# Substitution by substitution: a nanobody against a HIT domain protein

The target is a HIT domain-containing protein from Mycoplasmatota.

Target sequence: MEEIHLTFKKIINRELASEIIYEDEKVIAIMDKFPYNPGHFLVITKNHSVNLKDSKTDDITYAFAKAVELANVRRKEGHFEDFKVVVNNGRDAGQVIDHLHIHIIPFYPKDKKEK

Starting nanobody, numbered sequentially along the chain: EVQLVESGGGLVQPGGSLRLSCAASGFTISNYDMSWVRQAPGKGLEWIGRIDPEGDTAYNPSLKSLVTISRDNSKNTLYLQMNSLRAEDTATYYCARMTLELSLLLWLYGGALDYWGQGTTVTVSS

Predicted structure:
Amino acid sequence: MEEIHLTFKKIINRELASEIIYEDEKVIAIMDKFPYNPGHFLVITKNHSVNLKDSKTDDITYAFAKAVELANVRRKEGHFEDFKVVVNNGRDAGQVIDHLHIHIIPFYPKDKKEK
Amino acid sequence: EVQLVESGGGLVQPGGSLRLSCAASGFTISNYDMSWVRQAPGKGLEWIGRIDPEGDTAYNPSLKSLVTISRDNSKNTLYLQMNSLRAEDTATYYCARMTLELSLLLWLYGGALDYWGQGTTVTVSS
């Protein structure tokens, strides 16, 4: 579907509402509306590239550094302690939106329960 | 082909409880992250929670005390237990096979994907 690949451009252009947690000239970070775990957010490059295969090195370096920075800020603020950094790079790896985005997924201690 | 069929909705009084079911066919639910979402009349989709292949759950913090997700792998069925129901819990409830990218598709195209069913409606009213 052609319009699905424009989702992030629409968010950047404020044509789709989102919860923006950070934005500068190169990236925008938004909370995932249907998170894997509470606090899951995305760091999305403003320059369009499909994924890590066709992105400029400078864009990749900046986006990953910013994603880790934002994750650590939120960690130090007490939102979570542990997290994964994920890029689904290609259709067989689970990518659906053809616009580079980095997932920051918080993970939490499991509840203890008696058997 | 993948199918998900939600059931168990209906009219319930405030303070009541209800268990919704989601029968899956065409795939084995214990191999996937599975999620519950809901849509109140005139509102957008709201995430309730998910269960992963190991059986670990995560919930929307605003609903965590009210809901429990479980499954029965022998029946290939996902469940949503809801307690202490309120009028604002009136909605159509959907189960879905979750991916990291599917949530954005739900947001943009809502209901158009083959990964969820027609939903089951819960009405909380006196």
């Amino acid at each position: 579907m052609e319009e699905i690949h424009l989702t992030f451009k629409k968010i950047i252009n404020r044509e789709l509402a989102s919860e923006i947690i950070y934005e500068d000239e190169k990236v925008i970070a938004i909370m995932d509306k249907f998170p894997y775990n509470p606090g899951h957010f995305l760091v999305i490059t403003k320059n369009h590239s499909v994924n890590l295969k066709d992105s400029k090195t400078d864009d990749i370096t900046y986006a990953f550094a910013k994603a880790v920075e934002l994750a650590n800020v939120r960690r130090k603020e007490g939102h979570f302690e542990d997290f994964k950094v994920v890029v689904n790079n290609g259709r067989d790896a689970g990518q659906v939106i053809d616009h580079l985005h980095i997932h920051i997924i918080p993970f939490y201690p499991k509840d203890k329960k008696e058997k | 082909e993948v199918q998900l069929v939600e059931s168990g909705g209906g009219l319930v009084q405030p303070g009541g409880s209800l268990r919704l079911s989601c029968a899956a066919s065409g795939f084995t639910i214990s191999n996937y992250d599975m999620s519950w979402v809901r849509q109140a009349p005139g509102k957008g989709l709201e995430w309730i929670g998910r269960i992963d292949p190991e059986g670990d759950t995560a919930y929307n913090p605003s609903l965590k005390s009210l809901v429990t997700i479980s499954r029965d792998n022998s029946k290939n069925t996902l469940y949503l237990q809801m307690n202490s129901l309120r009028a604002e819990d009136t909605a159509t409830y959907y189960c879905a096979r979750m991916t990291l990218e599917l949530s954005l598709l739900l947001w943009l195209y809502g209901g158009a994907l083959d990964y969820w069913g027609q939903g089951t409606t819960v009405t909380v009213s006196s």

All structures and outcomes here come from computational predictions of the binding interface, not from measurements.

## D52L

Suppose someone swaps in D52L. Is that an upgrade for binding?

Prediction: No, a downgrade. The binder's Asp52, in CDR2, only grazes target Tyr36, yet with leucine the nanobody has no reliable modelled placement. So faint a contact does not explain the loss. The starting sequence remains the working design.

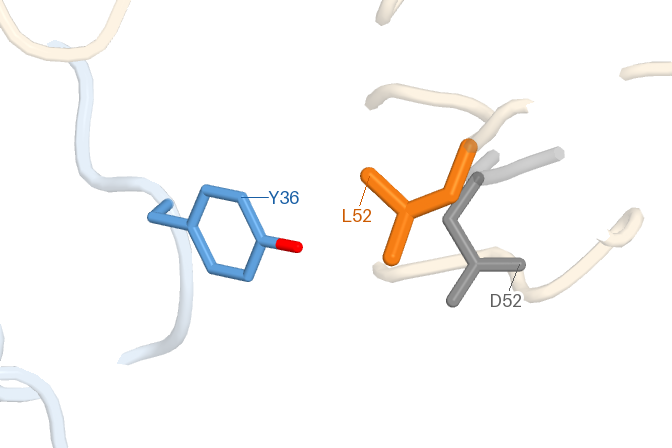
D52L beside target Tyr36, with the old side chain in gray, the new one in orange and target residues in blue. Each close-up shows one of several predicted models, with close polar atoms joined by dashes; the text goes by what most predictions agree on, which may be fewer bonds.

## L100Y

True or false: the L100Y variant would outperform the working design in binding the target.

Prediction: False, it would fall far behind. The binder's Leu100, in CDR3, nestles against target Tyr36, His103 and Ile105. Tyrosine yields no convincing complex, perhaps because its longer, rigid side chain overfills a space that suits leucine.

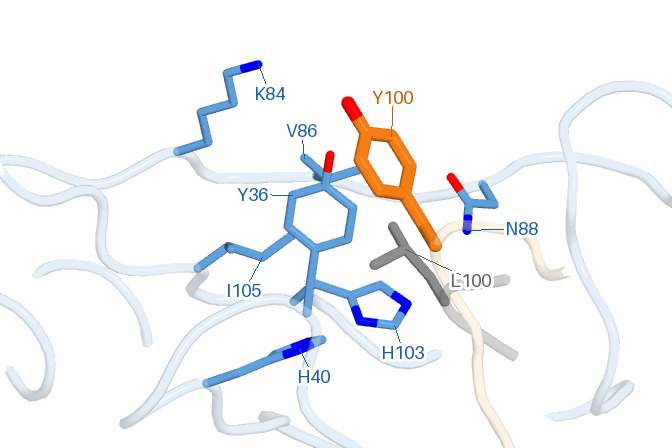
L100Y among target residues including Tyr36, His103 and Ile105.

## D33F/R50W/L108S

Is the effect of D33F/R50W/L108S on affinity positive, negative or null?

Prediction: Strongly negative. In the working design, Asp33 in CDR1 and Arg50 in CDR2 both hydrogen-bond to target Tyr36, while Leu108 in CDR3 rests on target Ile4. The variant cannot be placed with confidence. Bulky aromatics may disrupt the polar contacts, and serine offers less hydrophobic surface, but their effects cannot be separated.

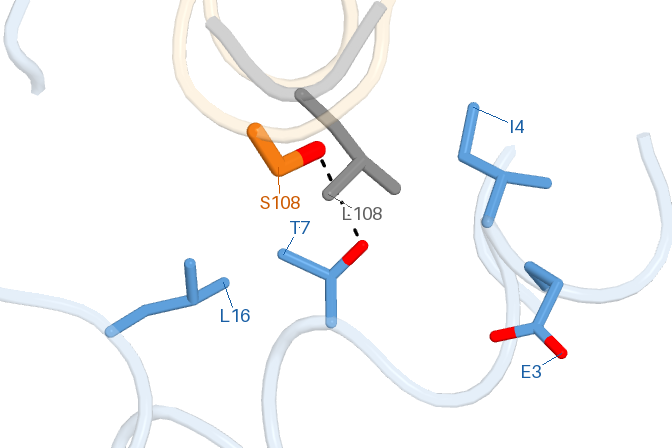
L108S with target Glu3, Ile4, Thr7 and Leu16.

## D33W/D56M/L105M

Briefly: what does D33W/D56M/L105M do to binding?

Prediction: Impairs it severely. Beforehand, the binder's Asp33 hydrogen-bonds to target Tyr36, its CDR2 Asp56 forms a salt bridge with target Lys110, and its CDR3 Leu105 lies against target Ile4 and Val96. Afterward, no dependable binding mode emerges. Removing the carboxylates plausibly costs polar interactions, though no single substitution can take the blame.

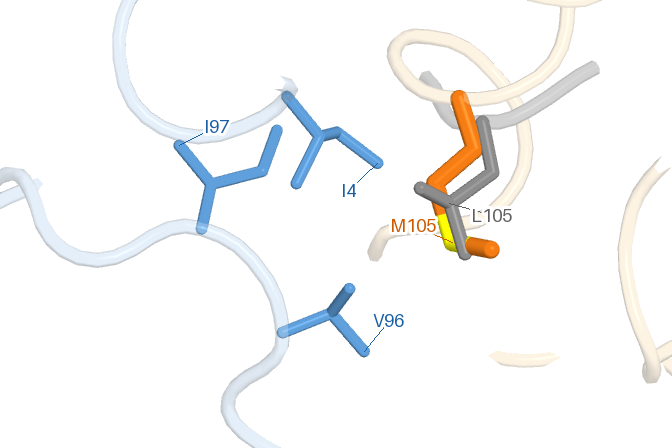
L105M with target Ile4, Val96 and Ile97.

## R50Q

If we introduce R50Q, should we expect the binder to improve?

Prediction: No, expect a steep decline. The binder's Arg50 lies along target Tyr36 and hydrogen-bonds to that residue's backbone and to target Asn37. Glutamine leaves the nanobody's position uncertain. It can donate hydrogen bonds too, but is shorter and uncharged, so it probably cannot reproduce this arrangement.

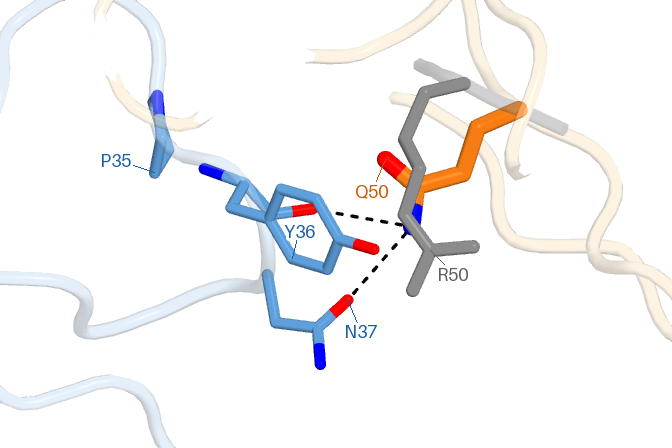
R50Q with target Pro35, Tyr36 and Asn37.

## M98Y

Is M98Y expected to be affinity-enhancing or affinity-reducing?

Prediction: Enhancing. The binder's Met98, in CDR3, only brushes target Phe34, Pro35 and Tyr36. Tyrosine presses against target Pro35 and Tyr36 and hydrogen-bonds to the target backbone at Phe34 and Tyr36. A ring tipped with a hydroxyl seems well matched to a loop offering both nonpolar surface and exposed backbone.

Although the binder's Leu105 loses contact with target Ile4, M98Y joins the working design.

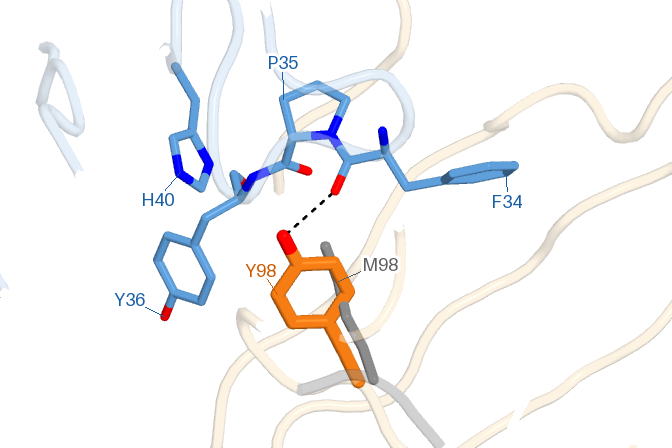
M98Y with target Phe34, Pro35, Tyr36 and His40.

## R50S

Suppose the working design now receives R50S. Is that an upgrade for binding?

Prediction: No, a large downgrade. The binder's Arg50 still engages target Tyr36 and Asn37, and serine gives no trustworthy complex. As with glutamine, polarity alone appears insufficient without arginine's reach or charge, even with Tyr98 in the binder.

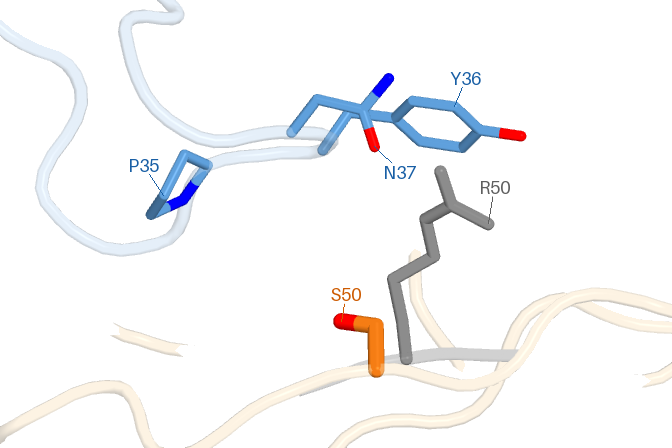
R50S with target Pro35, Tyr36 and Asn37.

## D56K

True or false: the D56K variant would bind the target better than the working design.

Prediction: False, it would underperform. The binder's Asp56 sits against target Lys110, its salt-bridge partner in the starting model. Lysine trades that contact for a hydrogen bond to the backbone of target Tyr108. The new bond apparently fails to offset placing a positive charge near the target's lysine.

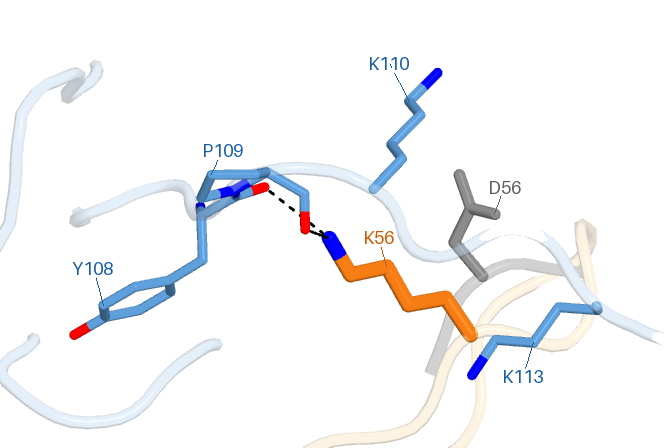
D56K with target Tyr108, Pro109, Lys110 and Lys113.

## R50N/E101H/L106Y

Does R50N/E101H/L106Y have a positive, negative or null effect on affinity?

Prediction: Negative, by a wide margin. Along with Arg50, this replaces the binder's Glu101 and Leu106, both in CDR3. The glutamate hydrogen-bonds to target His101 and the backbone of target Val96 and Ile97, while the leucine leans on target Phe34. The variant has no well-defined placement. Given the earlier variants, losing Arg50 could be enough, so the other substitutions cannot be judged individually.

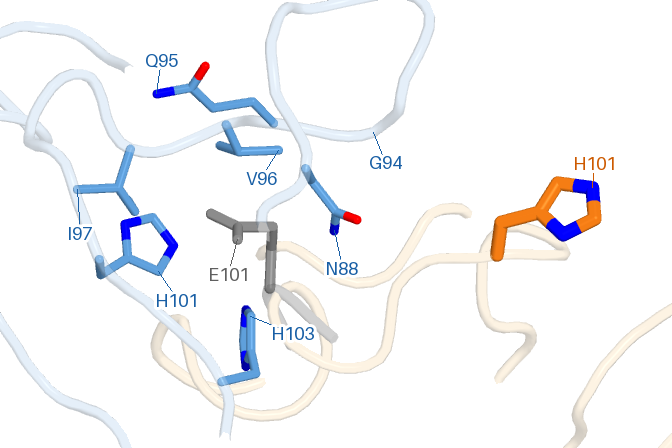
E101H, with the variant laid onto the earlier design's pose, near target Gln95, Val96, Ile97 and His101.

## D33I/Y98E/S103L

In short: how does D33I/Y98E/S103L affect binding?

Prediction: Impairs it greatly. In the working design, Asp33 now only skims target Tyr36, but Tyr98 grips the same target loop. The binder's Ser103, in CDR3, hydrogen-bonds to target Asp32 and the backbone of target Lys33. No reliable complex emerges for the variant. Losing the tyrosine ring and serine hydroxyl may both matter, but neither is isolated here.

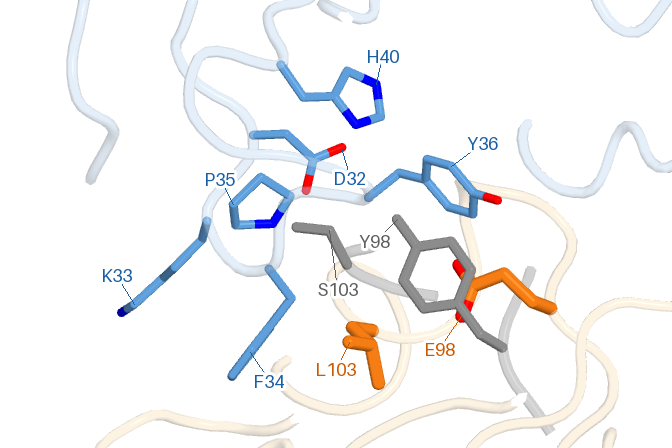
Y98E/S103L with target Asp32 through Tyr36 and His40.

## D52Y

If we introduce D52Y, should we expect a better binder?

Prediction: No, expect a sharp decline. The binder's Asp52 still makes only glancing contact with target Tyr36, and tyrosine leaves the binding mode unresolved. Since leucine also fares worse, a small polar residue may help shape CDR2, though the contacts do not establish this.

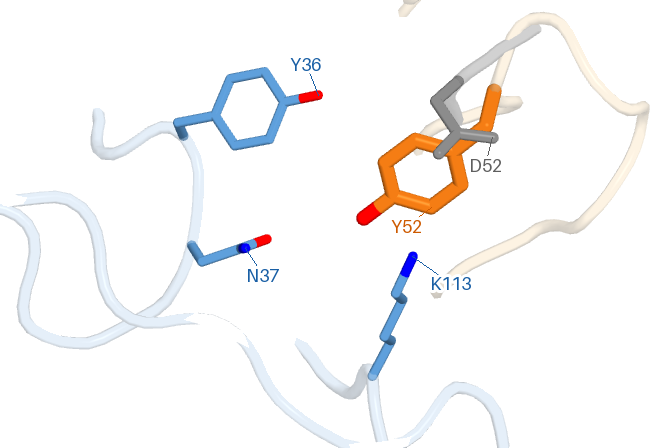
D52Y with target Tyr36, Asn37 and Lys113.

## L100Y alongside Tyr98

With Tyr98 in the binder, is L100Y expected to enhance or reduce affinity?

Prediction: Reduce it substantially. The binder's Leu100 still fits against target Tyr36, His103 and Ile105, and tyrosine again prevents a confident placement. The repeat suggests a limit on size or shape that the nearby substitution does not relax.

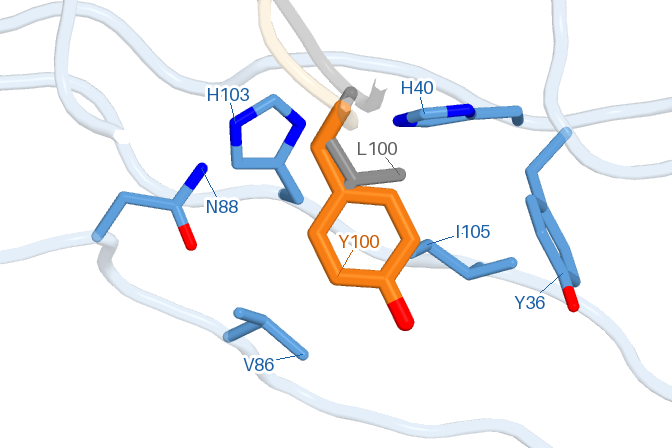
L100Y among target residues including Tyr36, Val86, His103 and Ile105.

## N31D/L102Q/G111R

Suppose someone swaps in N31D/L102Q/G111R. Would binding get an upgrade?

Prediction: Yes, an upgrade. Binder positions 31, in CDR1, and 111, in CDR3, make no lasting target contact before or after. At CDR3 position 102, a light touch on target Phe34 becomes a light touch on target Val96.

The larger shifts lie elsewhere. The binder's Glu101 gains a hydrogen bond to target His103, and its Leu105 picks up target Ile4 and Ile97. Meanwhile, its Ser103 lets go of target Asp32 and Phe34, and its Leu104 loses target Phe8. CDR3 may be settling differently, but no single substitution can be credited. All three enter the working design.

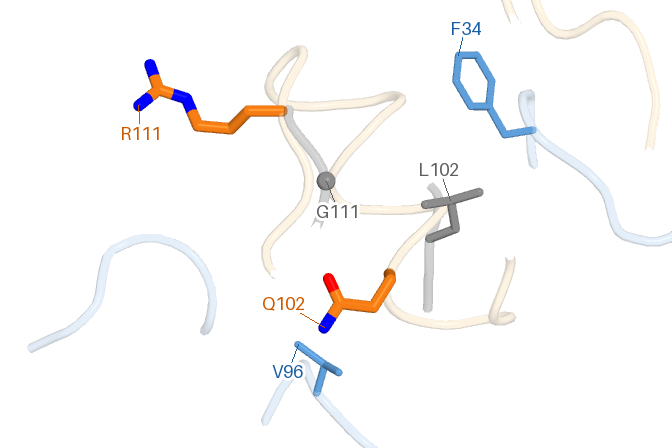
L102Q/G111R with target Phe34 and Val96.

## E101N

True or false: the E101N variant would outperform the working design at binding.

Prediction: False, it would do far worse. The binder's Glu101 now hydrogen-bonds to target Asn88, His101, His103 and the Val96 backbone, while resting against target Gln95. Asparagine produces no credible docking arrangement. Shorter and neutral, it probably cannot span this polar pocket or accept hydrogen bonds as a carboxylate does.

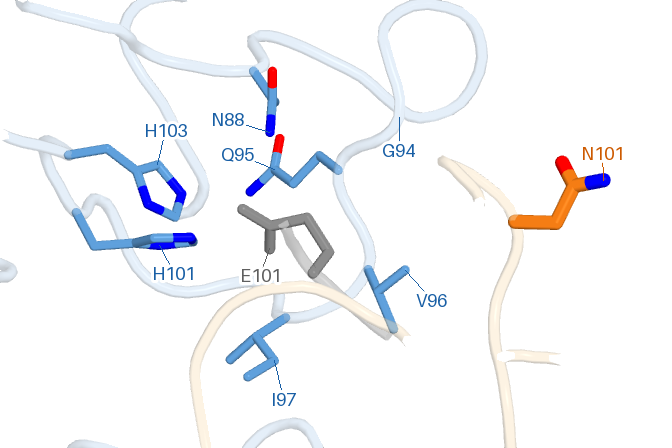
E101N, with the variant laid onto the earlier design's pose, near target Asn88, Val96, His101 and His103.

## Y98M

Is the effect of Y98M on affinity positive, negative or null?

Prediction: Negative. The binder's Tyr98 hydrogen-bonds to the target backbone at Phe34, Pro35 and Tyr36 and packs against the same loop. Restoring methionine leaves this position without any persistent target contact, supporting the idea that tyrosine contributes directly. Tyr98 stays.

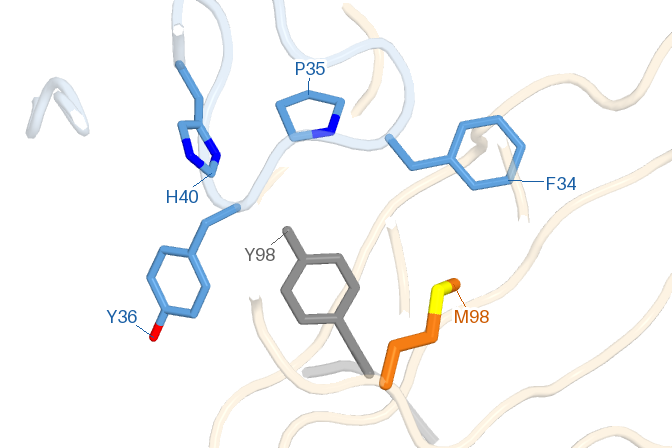
Y98M with target Phe34, Pro35, Tyr36 and His40.

## The resulting design: N31D/M98Y/L102Q/G111R

The best design overall carries N31D/M98Y/L102Q/G111R. It is predicted to bind far better than the starting nanobody, with moderate confidence in the modelled interface.

Final sequence: EVQLVESGGGLVQPGGSLRLSCAASGFTISDYDMSWVRQAPGKGLEWIGRIDPEGDTAYNPSLKSLVTISRDNSKNTLYLQMNSLRAEDTATYYCARYTLEQSLLLWLYGRALDYWGQGTTVTVSS

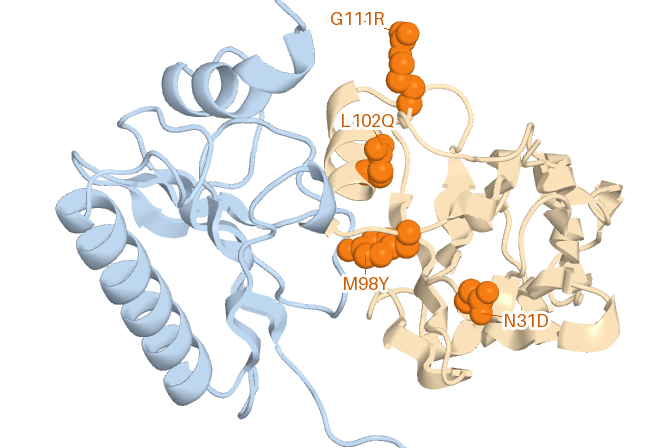
The whole final complex, with the target in pale blue, the binder in pale orange and side chains that differ from the start as orange spheres.

## What this target wants from a binder

The predictions favor a binder that holds the target's Phe34 to Asn37 loop through both packing and backbone hydrogen bonds, using a long, positive arginine at position 50 and a tyrosine at 98. They also favor a compact hydrophobic leucine at 100 and a glutamate at 101 that reaches target Asn88, His101 and His103.

Hydrophobic contacts surround these anchors, though none is tested alone. The binder's framework Val37, Leu45 and Trp47 join its Leu106 and Trp107 around target Phe34, while its Leu104 and Leu105 meet target Ile97. Aspartate is favored at binder position 56, opposite target Lys110, and for less clear reasons at 52. N31D/L102Q/G111R is favored as a set, despite making little direct contact.

In the binder, the predictions argue against short, neutral replacements for Arg50 or Glu101, tyrosine at 100, methionine at 98, larger hydrophobic side chains at 52 and a positive charge at 56.